Student: The target is regulatory protein RecX from Acidaminococcaceae: MFRKASRNLTTSDEVYEYALSLLDRREYAEPDLVKRLKLRGAPEAYIRETVAKLTEYGLLNEERYARRVFEEWRNKKVYGRLHLQAELRKKNVSEKYIPVLLREFTEDEERQRALAAYSLVRKRRDGHYDCTTEKGVAALVRFLTARGFGGSMIHAVLAQAHRDLESEGGDGVSAAAEAAERDADRGW

The starting design is a 63-residue minibinder: MKFTEEQIEFLREIISRVKDPEAREKLERALEKPGKPAGYLALVAFVALSPDFPEFLELLAKR

Predicted starting complex, target first:
């Protein structure tokens, strides 16, 4: 980690040129760009002017930034929607885009990720995720939780794990749990 | 496979809210005698849909 801030930006041109140099390297969320300008001592008025010009020219664009963060996260294919929500906030994506992007990340896509993760870990030979043991079930649930999968996805995975065990014999408890789910006042 | 006493108390309360009496009875029986792994998984899957599931995760982590 290196520190470079040795001289304040005191003129409008200096503030604008520094902002351009940052954007030449990568996209920024507006709050992150503003923070960098403040750390260099830029006057508030020049920061506002610079942001306005960069926005007008399309060099600073909240929606484009939000979509890039989302696509980079989506391409990793290993996390659920709770992780997405946290990542968007960590990257300072504007709050108005967060609900839109969460809706675009569909339940079907999330379910496919959760089931793929389960399929991968159930093949481990060390038995760490063996769903015939209490420790294995707990490990699977913690694994899914750590990757940002919520209760509905954990339910889907455990239902699949139950079906996998059912290839060796049936049990009426799963049907009772599904019937309770349909009739419950839990609001799920 | 079986649940701890704390897990049983938690599950019993959630199950008591089930309105279908046939489903509730089956879940209660499974809770007292979960027996095979399929019964255990079904109960954990059931509670995963509850808004109180984060509290159950804490009980599960105590193992």
């Amino acid at each position: 980690m290196f520190r470079k801030a040795s001289r304040n930006l005191t003129t409008s041109d200096e503030v604008y040129e520094y902002a351009l140099s940052l954007l030449d390297r990568r996209e920024y969320a507006e709050p992150d760009l503003v923070k960098r300008l403040k750390l260099r001592g830029a006057p508030e008025a020049y920061i506002r002017e610079t942001v306005a010009k960069l926005t007008e020219y399309g060099l600073l664009n909240e929606e484009r930034y939000a979509r890039r963060v989302f696509e980079e996260w989506r391409n990793k294919k290993v996390y659920g929607r709770l992780h997405l929500q946290a990542e968007l906030r960590k990257k300072n994506v504007s709050e108005k885009y967060i609900p839109v992007l969460l809706r675009e990340f569909t339940e079907d896509e999330e379910r496919q990720r959760a089931l793929a993760a389960y399929s991968l870990v159930r093949k481990r030979r060390d038995g760490h995720y063996d769903c015939t043991t209490e420790k294995g079930v707990a490990a699977l649930v913690r694994f899914l939780t750590a990757r940002g999968f919520g209760g509905s996805m954990i339910h889907a995975v455990l239902a699949q794990a139950h079906r996998d065990l059912e290839s060796e014999g049936g049990d009426g408890v799963s049907a009772a749990a599904e019937a309770a789910e349909r009739d419950a006042d839990r609001g799920w | 496979m079986k649940f701890t006493e704390e897990q049983i108390e938690f599950l019993r309360e959630i199950i008591s809210r089930v309105k279908d009496p046939e489903a509730r009875e089956k879940l209660e029986r499974a809770l007292e005698k979960p027996g095979k792994p399929a019964g255990y998984l079904a109960l954990v899957a059931f509670v995963a849909l509850s808004p109180d599931f984060p509290e159950f995760l804490e009980l599960l982590a105590k193992r």

Where do they meet?

Tutor: On a mostly helical stretch of the target from Cys131 to Trp188, which mixes nonpolar residues such as Val137, Val141 and Leu158 with acidic ones such as Glu134 and Glu181. Every structure and binding outcome here is computed, and none is measured.

Student: Does binding get worse or better with L49D in the binder?

Tutor: Worse, the prediction says. Leu49, in the binder's third helix, lies against the target's His155, Glu181 and Trp188. Aspartate keeps only His155. It probably covers less surface and brings negative charge too near Glu181.

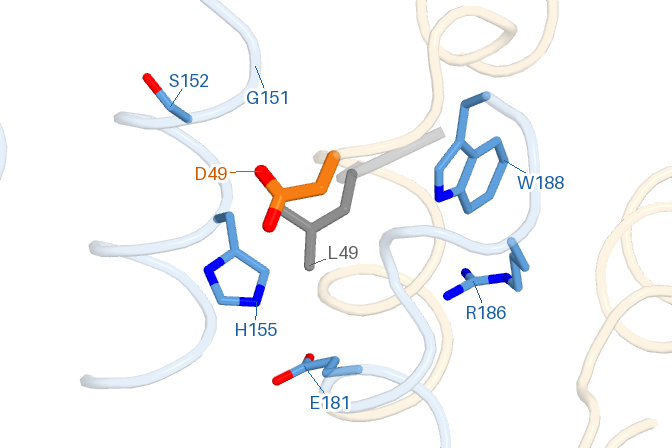
L49D near the target's His155, Glu181 and Trp188, with the old side chain gray, the new one orange and target residues blue. Each close-up shows one of several predicted models, with close polar atoms joined by dashes; the description keeps to bonds found in a majority of the models.

Student: Does L41I undermine what the design already does well?

Tutor: No, it is predicted to build on it, and this mutant becomes the running best. Both side chains, in the third helix, touch the target's Cys131, Val137 and Leu165, but isoleucine trades Ala161 for Leu158 and His162. Branching nearer the backbone seems to fit this largely nonpolar pocket better.

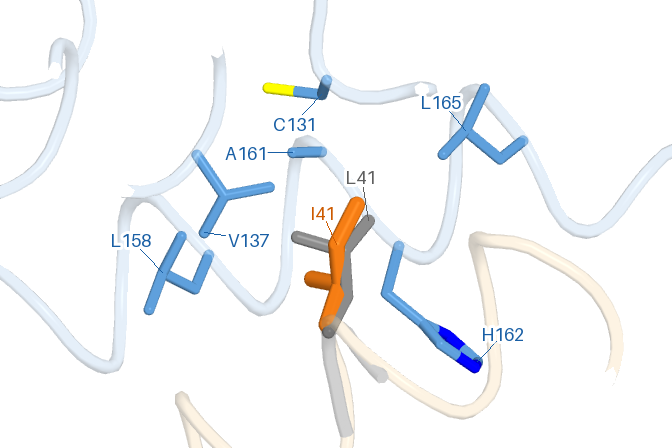
L41I among the target's Cys131, Val137, Leu158, Ala161, His162 and Leu165.

Student: Is binding gained or reduced with A38K?

Tutor: Neither; predicted binding is about the same, so alanine stays. Ala38, also in the third helix, grazes the target's His162, Leu165 and Glu166. Lysine rests against His162, Leu165 and Ser167, with a backbone hydrogen bond to His162. Elsewhere, binder Arg63 gains a salt bridge to target Glu134. The contacts don't explain why this brings no benefit.

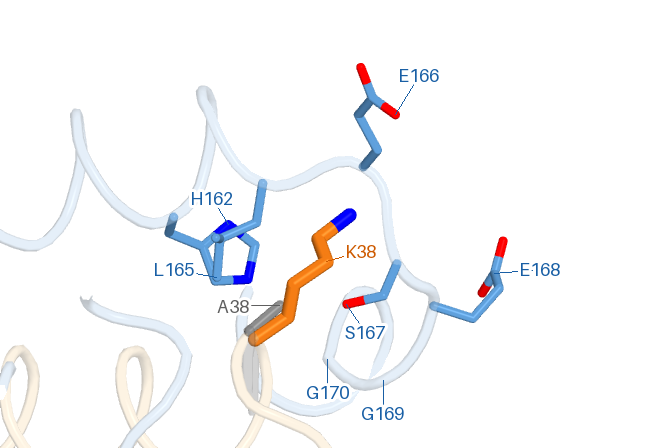
A38K beside the target's His162, Leu165, Glu166 and Ser167.

Student: What does L57R do to binding?

Tutor: Decline, and the predicted drop is large. Leu57, in the binder's fourth helix, only brushes the target's Val141 and Thr145, yet with arginine the complex cannot be modelled reliably. A long, charged side chain may be hard to accommodate beside that valine.

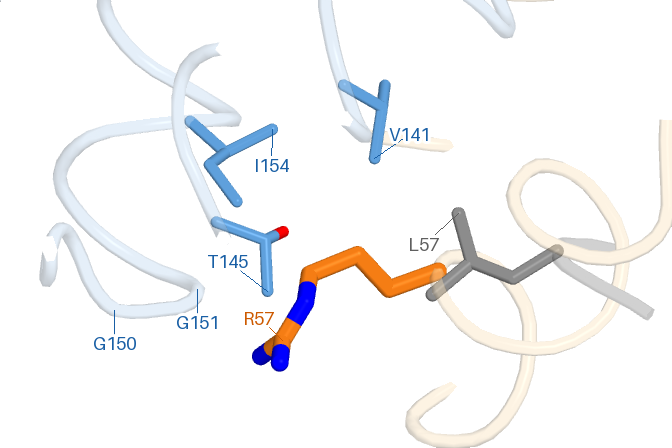
L57R near the target's Val141, Thr145 and Ile154.

Student: Is binding worse or better with F46V?

Tutor: Worse, most likely. Phe46, in the third helix, reaches the target's Ala180 and Trp188. Valine touches Ala177 and Ala180 but falls short of the tryptophan, so losing the contact between rings is a plausible cause. Binder Arg63 again pairs with Glu134, without rescuing the mutant.

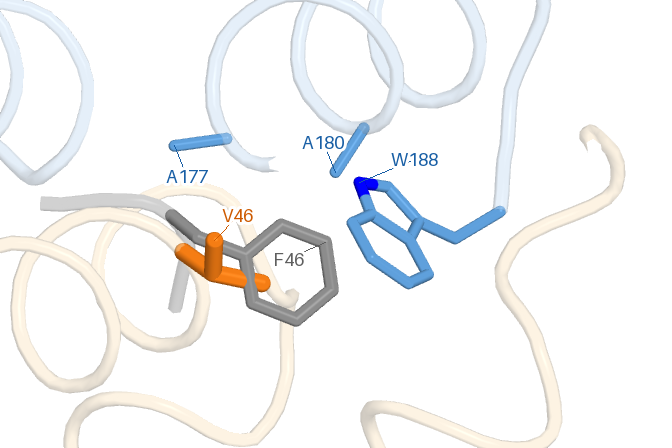
F46V with the target's Ala177, Ala180 and Trp188.

Student: Does L60V undermine the running best?

Tutor: Yes, it is predicted to undermine it badly. Leu60, in the fourth helix, sits against the target's Ala138 and Val141, whereas valine scarcely reaches Ala138. Binder Ala48 also loses contact with target Gly151. Valine is nonpolar too, so the trouble is probably its shorter reach, perhaps with its poorer fit to a helix.

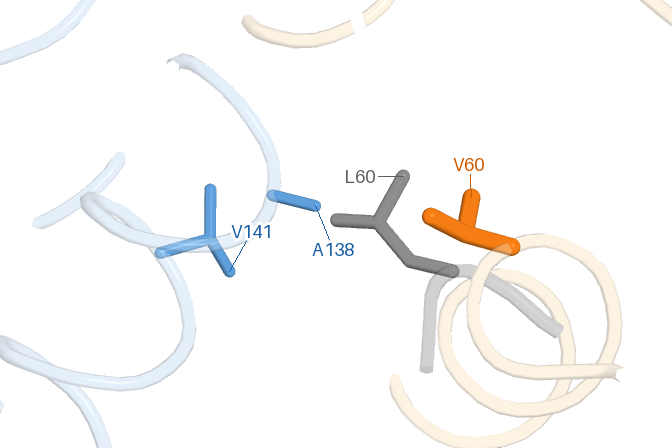
L60V opposite the target's Ala138 and Val141.

Student: Is binding gained or reduced with L49E?

Tutor: Reduced, in the model. Glutamate keeps leucine's contact with the target's His155 and adds a hydrogen bond to it, but loses Glu181. As with aspartate, an acid near another acid seems a poor exchange for nonpolar contact.

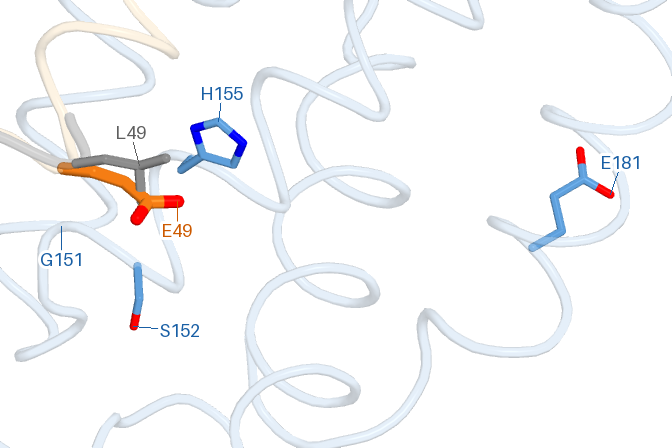
L49E near the target's His155 and Glu181.

Student: What is the consequence of A23V?

Tutor: None, with computed binding about level, so alanine stays. Ala23, in the binder's second helix, touches the target's Ala176, and valine extends that to Ala179. This flat patch of alanines apparently offers little reward for extra bulk here.

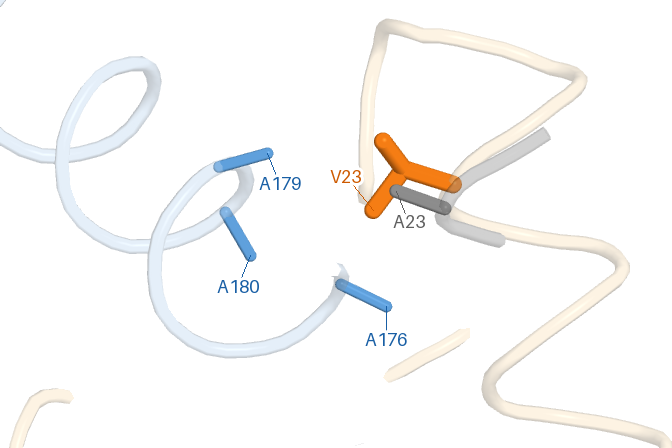
A23V facing the target's Ala176, Ala179 and Ala180.

Student: Does F46W make binding worse or better?

Tutor: Most likely neither, and phenylalanine is kept. Tryptophan preserves the contacts with the target's Ala180 and Trp188 and adds Ala177. Set beside valine, this suggests that reaching Trp188 is what matters, and that either aromatic side chain will do.

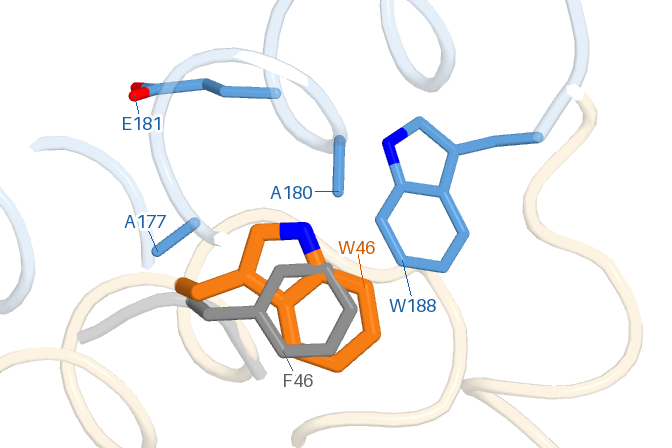
F46W with the target's Ala177, Ala180, Glu181 and Trp188.

Student: Does K19Q undermine the running best?

Tutor: No, it keeps pace in the prediction, though it is not carried forward. Lys19, in a binder loop, skims the target's Asp183 and Arg186. Glutamine makes a backbone hydrogen bond with Asp183 and a hydrogen bond to Arg186. Such bonds may add little where water competes for the same partners.

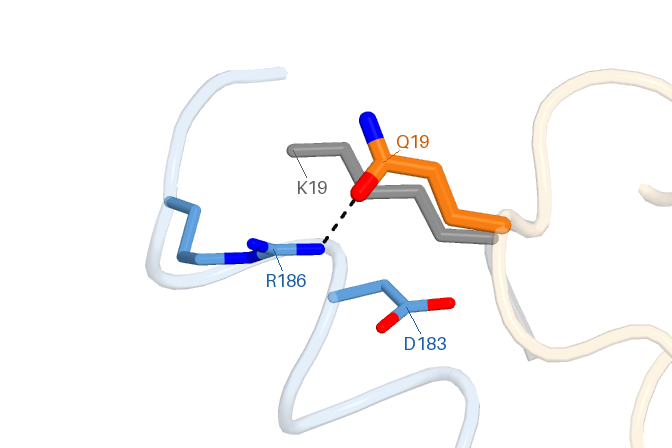
K19Q beside the target's Asp183 and Arg186.

Student: Is binding gained or reduced with Y40Q?

Tutor: Sharply reduced, by prediction. Tyr40, in the third helix, lies across the target's Glu134 and Val137. With glutamine, no dependable binding arrangement emerges. The broad ring presumably covers the valine and the glutamate's carbon chain in a way a slim, polar side chain cannot.

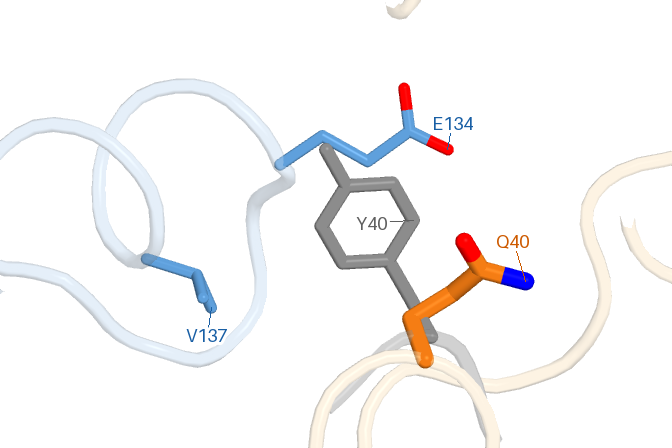
Y40Q by the target's Glu134 and Val137.

Student: What does L27I do?

Tutor: Improvement, as modelled, making this mutant the running best, with Ile41 retained. Position 27, in the second helix, touches the target's Ala176 before and after. The gains are elsewhere: binder Lys26 meets target Gly172, binder Ala42 meets Ser174, and binder Leu43 meets Val173. Isoleucine may let the second and third helices settle more closely against the target.

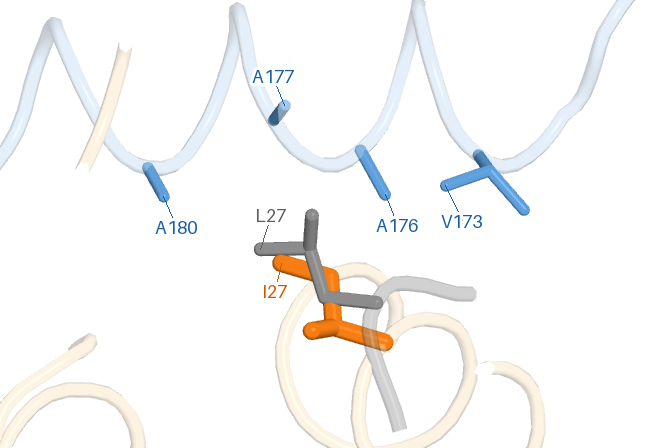
L27I near the target's Val173, Ala176, Ala177 and Ala180.

Student: On this running best, is binding worse or better with L49D?

Tutor: Far worse, most likely. Here Leu49 touches the target's His155 and Glu181 and has a backbone hydrogen bond with Trp188. Aspartate holds no lasting contact, and the binder sits differently. That fits the earlier signs that this spot disfavors acids.

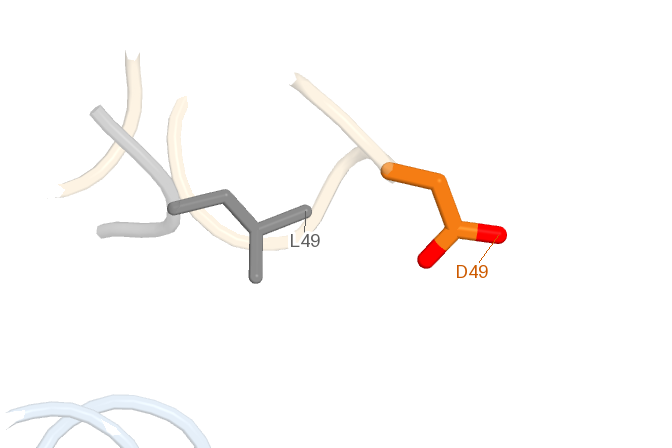
L49D with the old binder laid onto the new pose, where no target residue is near enough to draw.

Student: Does F53E undermine the running best?

Tutor: Yes, the predicted loss is severe. Phe53, in the fourth helix, covers the target's Val141, Gly151 and Ile154. Glutamate finds no steady partner, and the binder shifts to another position. That nonpolar patch presumably cannot compensate a charge for losing its water.

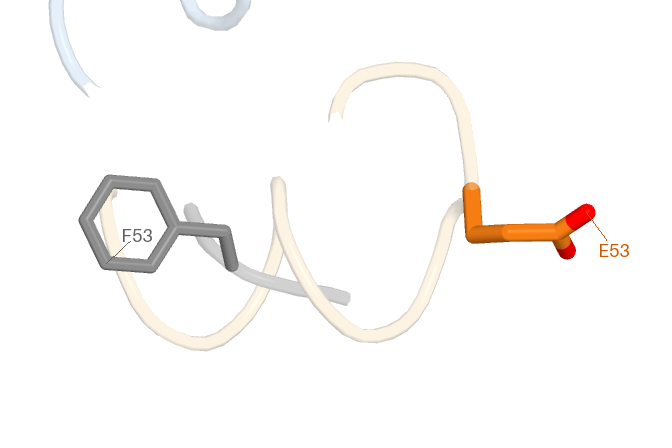
F53E with the old binder overlaid on the new pose and no target residue close enough to show.

Student: Is binding gained or reduced with L57M?

Tutor: Reduced, according to the prediction. Leu57 now rests on the target's Val141, and methionine touches Thr145 as well. However, binder Ala23 loses target Ala176, binder Ala48 loses Gly151, and Leu49 loses its backbone hydrogen bond with Trp188. Methionine and arginine are both longer than leucine, so extra length here may disturb how the binder sits.

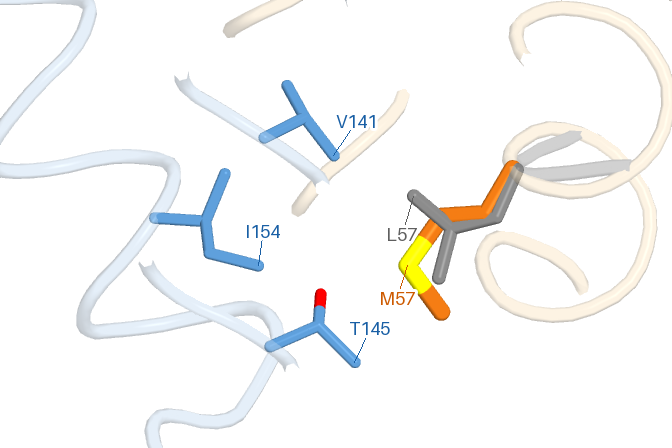
L57M near the target's Val141, Thr145 and Ile154.

Student: Which design is best overall?

Tutor: The one carrying the substitutions L41I and L27I. Its predicted binding is far better than the starting design's, and its interface is modelled with confidence. Its sequence is: MKFTEEQIEFLREIISRVKDPEAREKIERALEKPGKPAGYIALVAFVALSPDFPEFLELLAKR

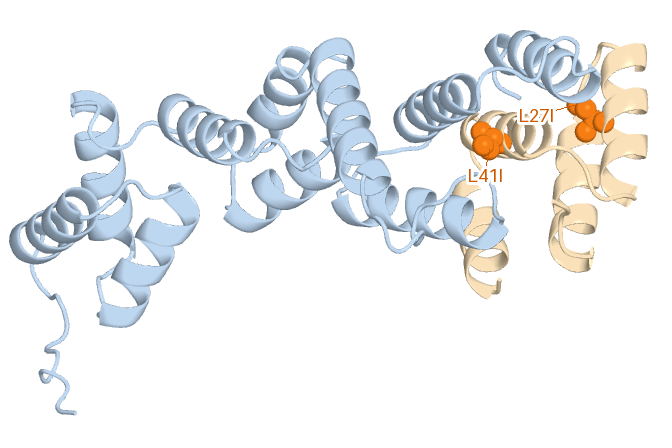
The whole final complex, with the target pale blue, the binder pale orange and the side chains changed by L27I and L41I as orange spheres.

Student: So what does this target want from a binder?

Tutor: The predictions favor well-fitted nonpolar side chains, chiefly on the binder's third and fourth helices. Position 40 prefers tyrosine over the target's Glu134 and Val137, position 41 isoleucine toward Leu158 and Leu165, and position 46 an aromatic ring reaching Trp188. Leucine suits position 49, against His155 and Glu181. Phe53, Leu57 and Leu60 together surround the target's Val141, while isoleucine at 27 appears to help its neighbors engage.

The predictions argue against acids at 49 or 53, glutamine at 40, shortening 46 or 60 to valine, and lengthening 57. The added contacts at 19, 23 and 38 bring no expected gain, so preserving the nonpolar fit comes first.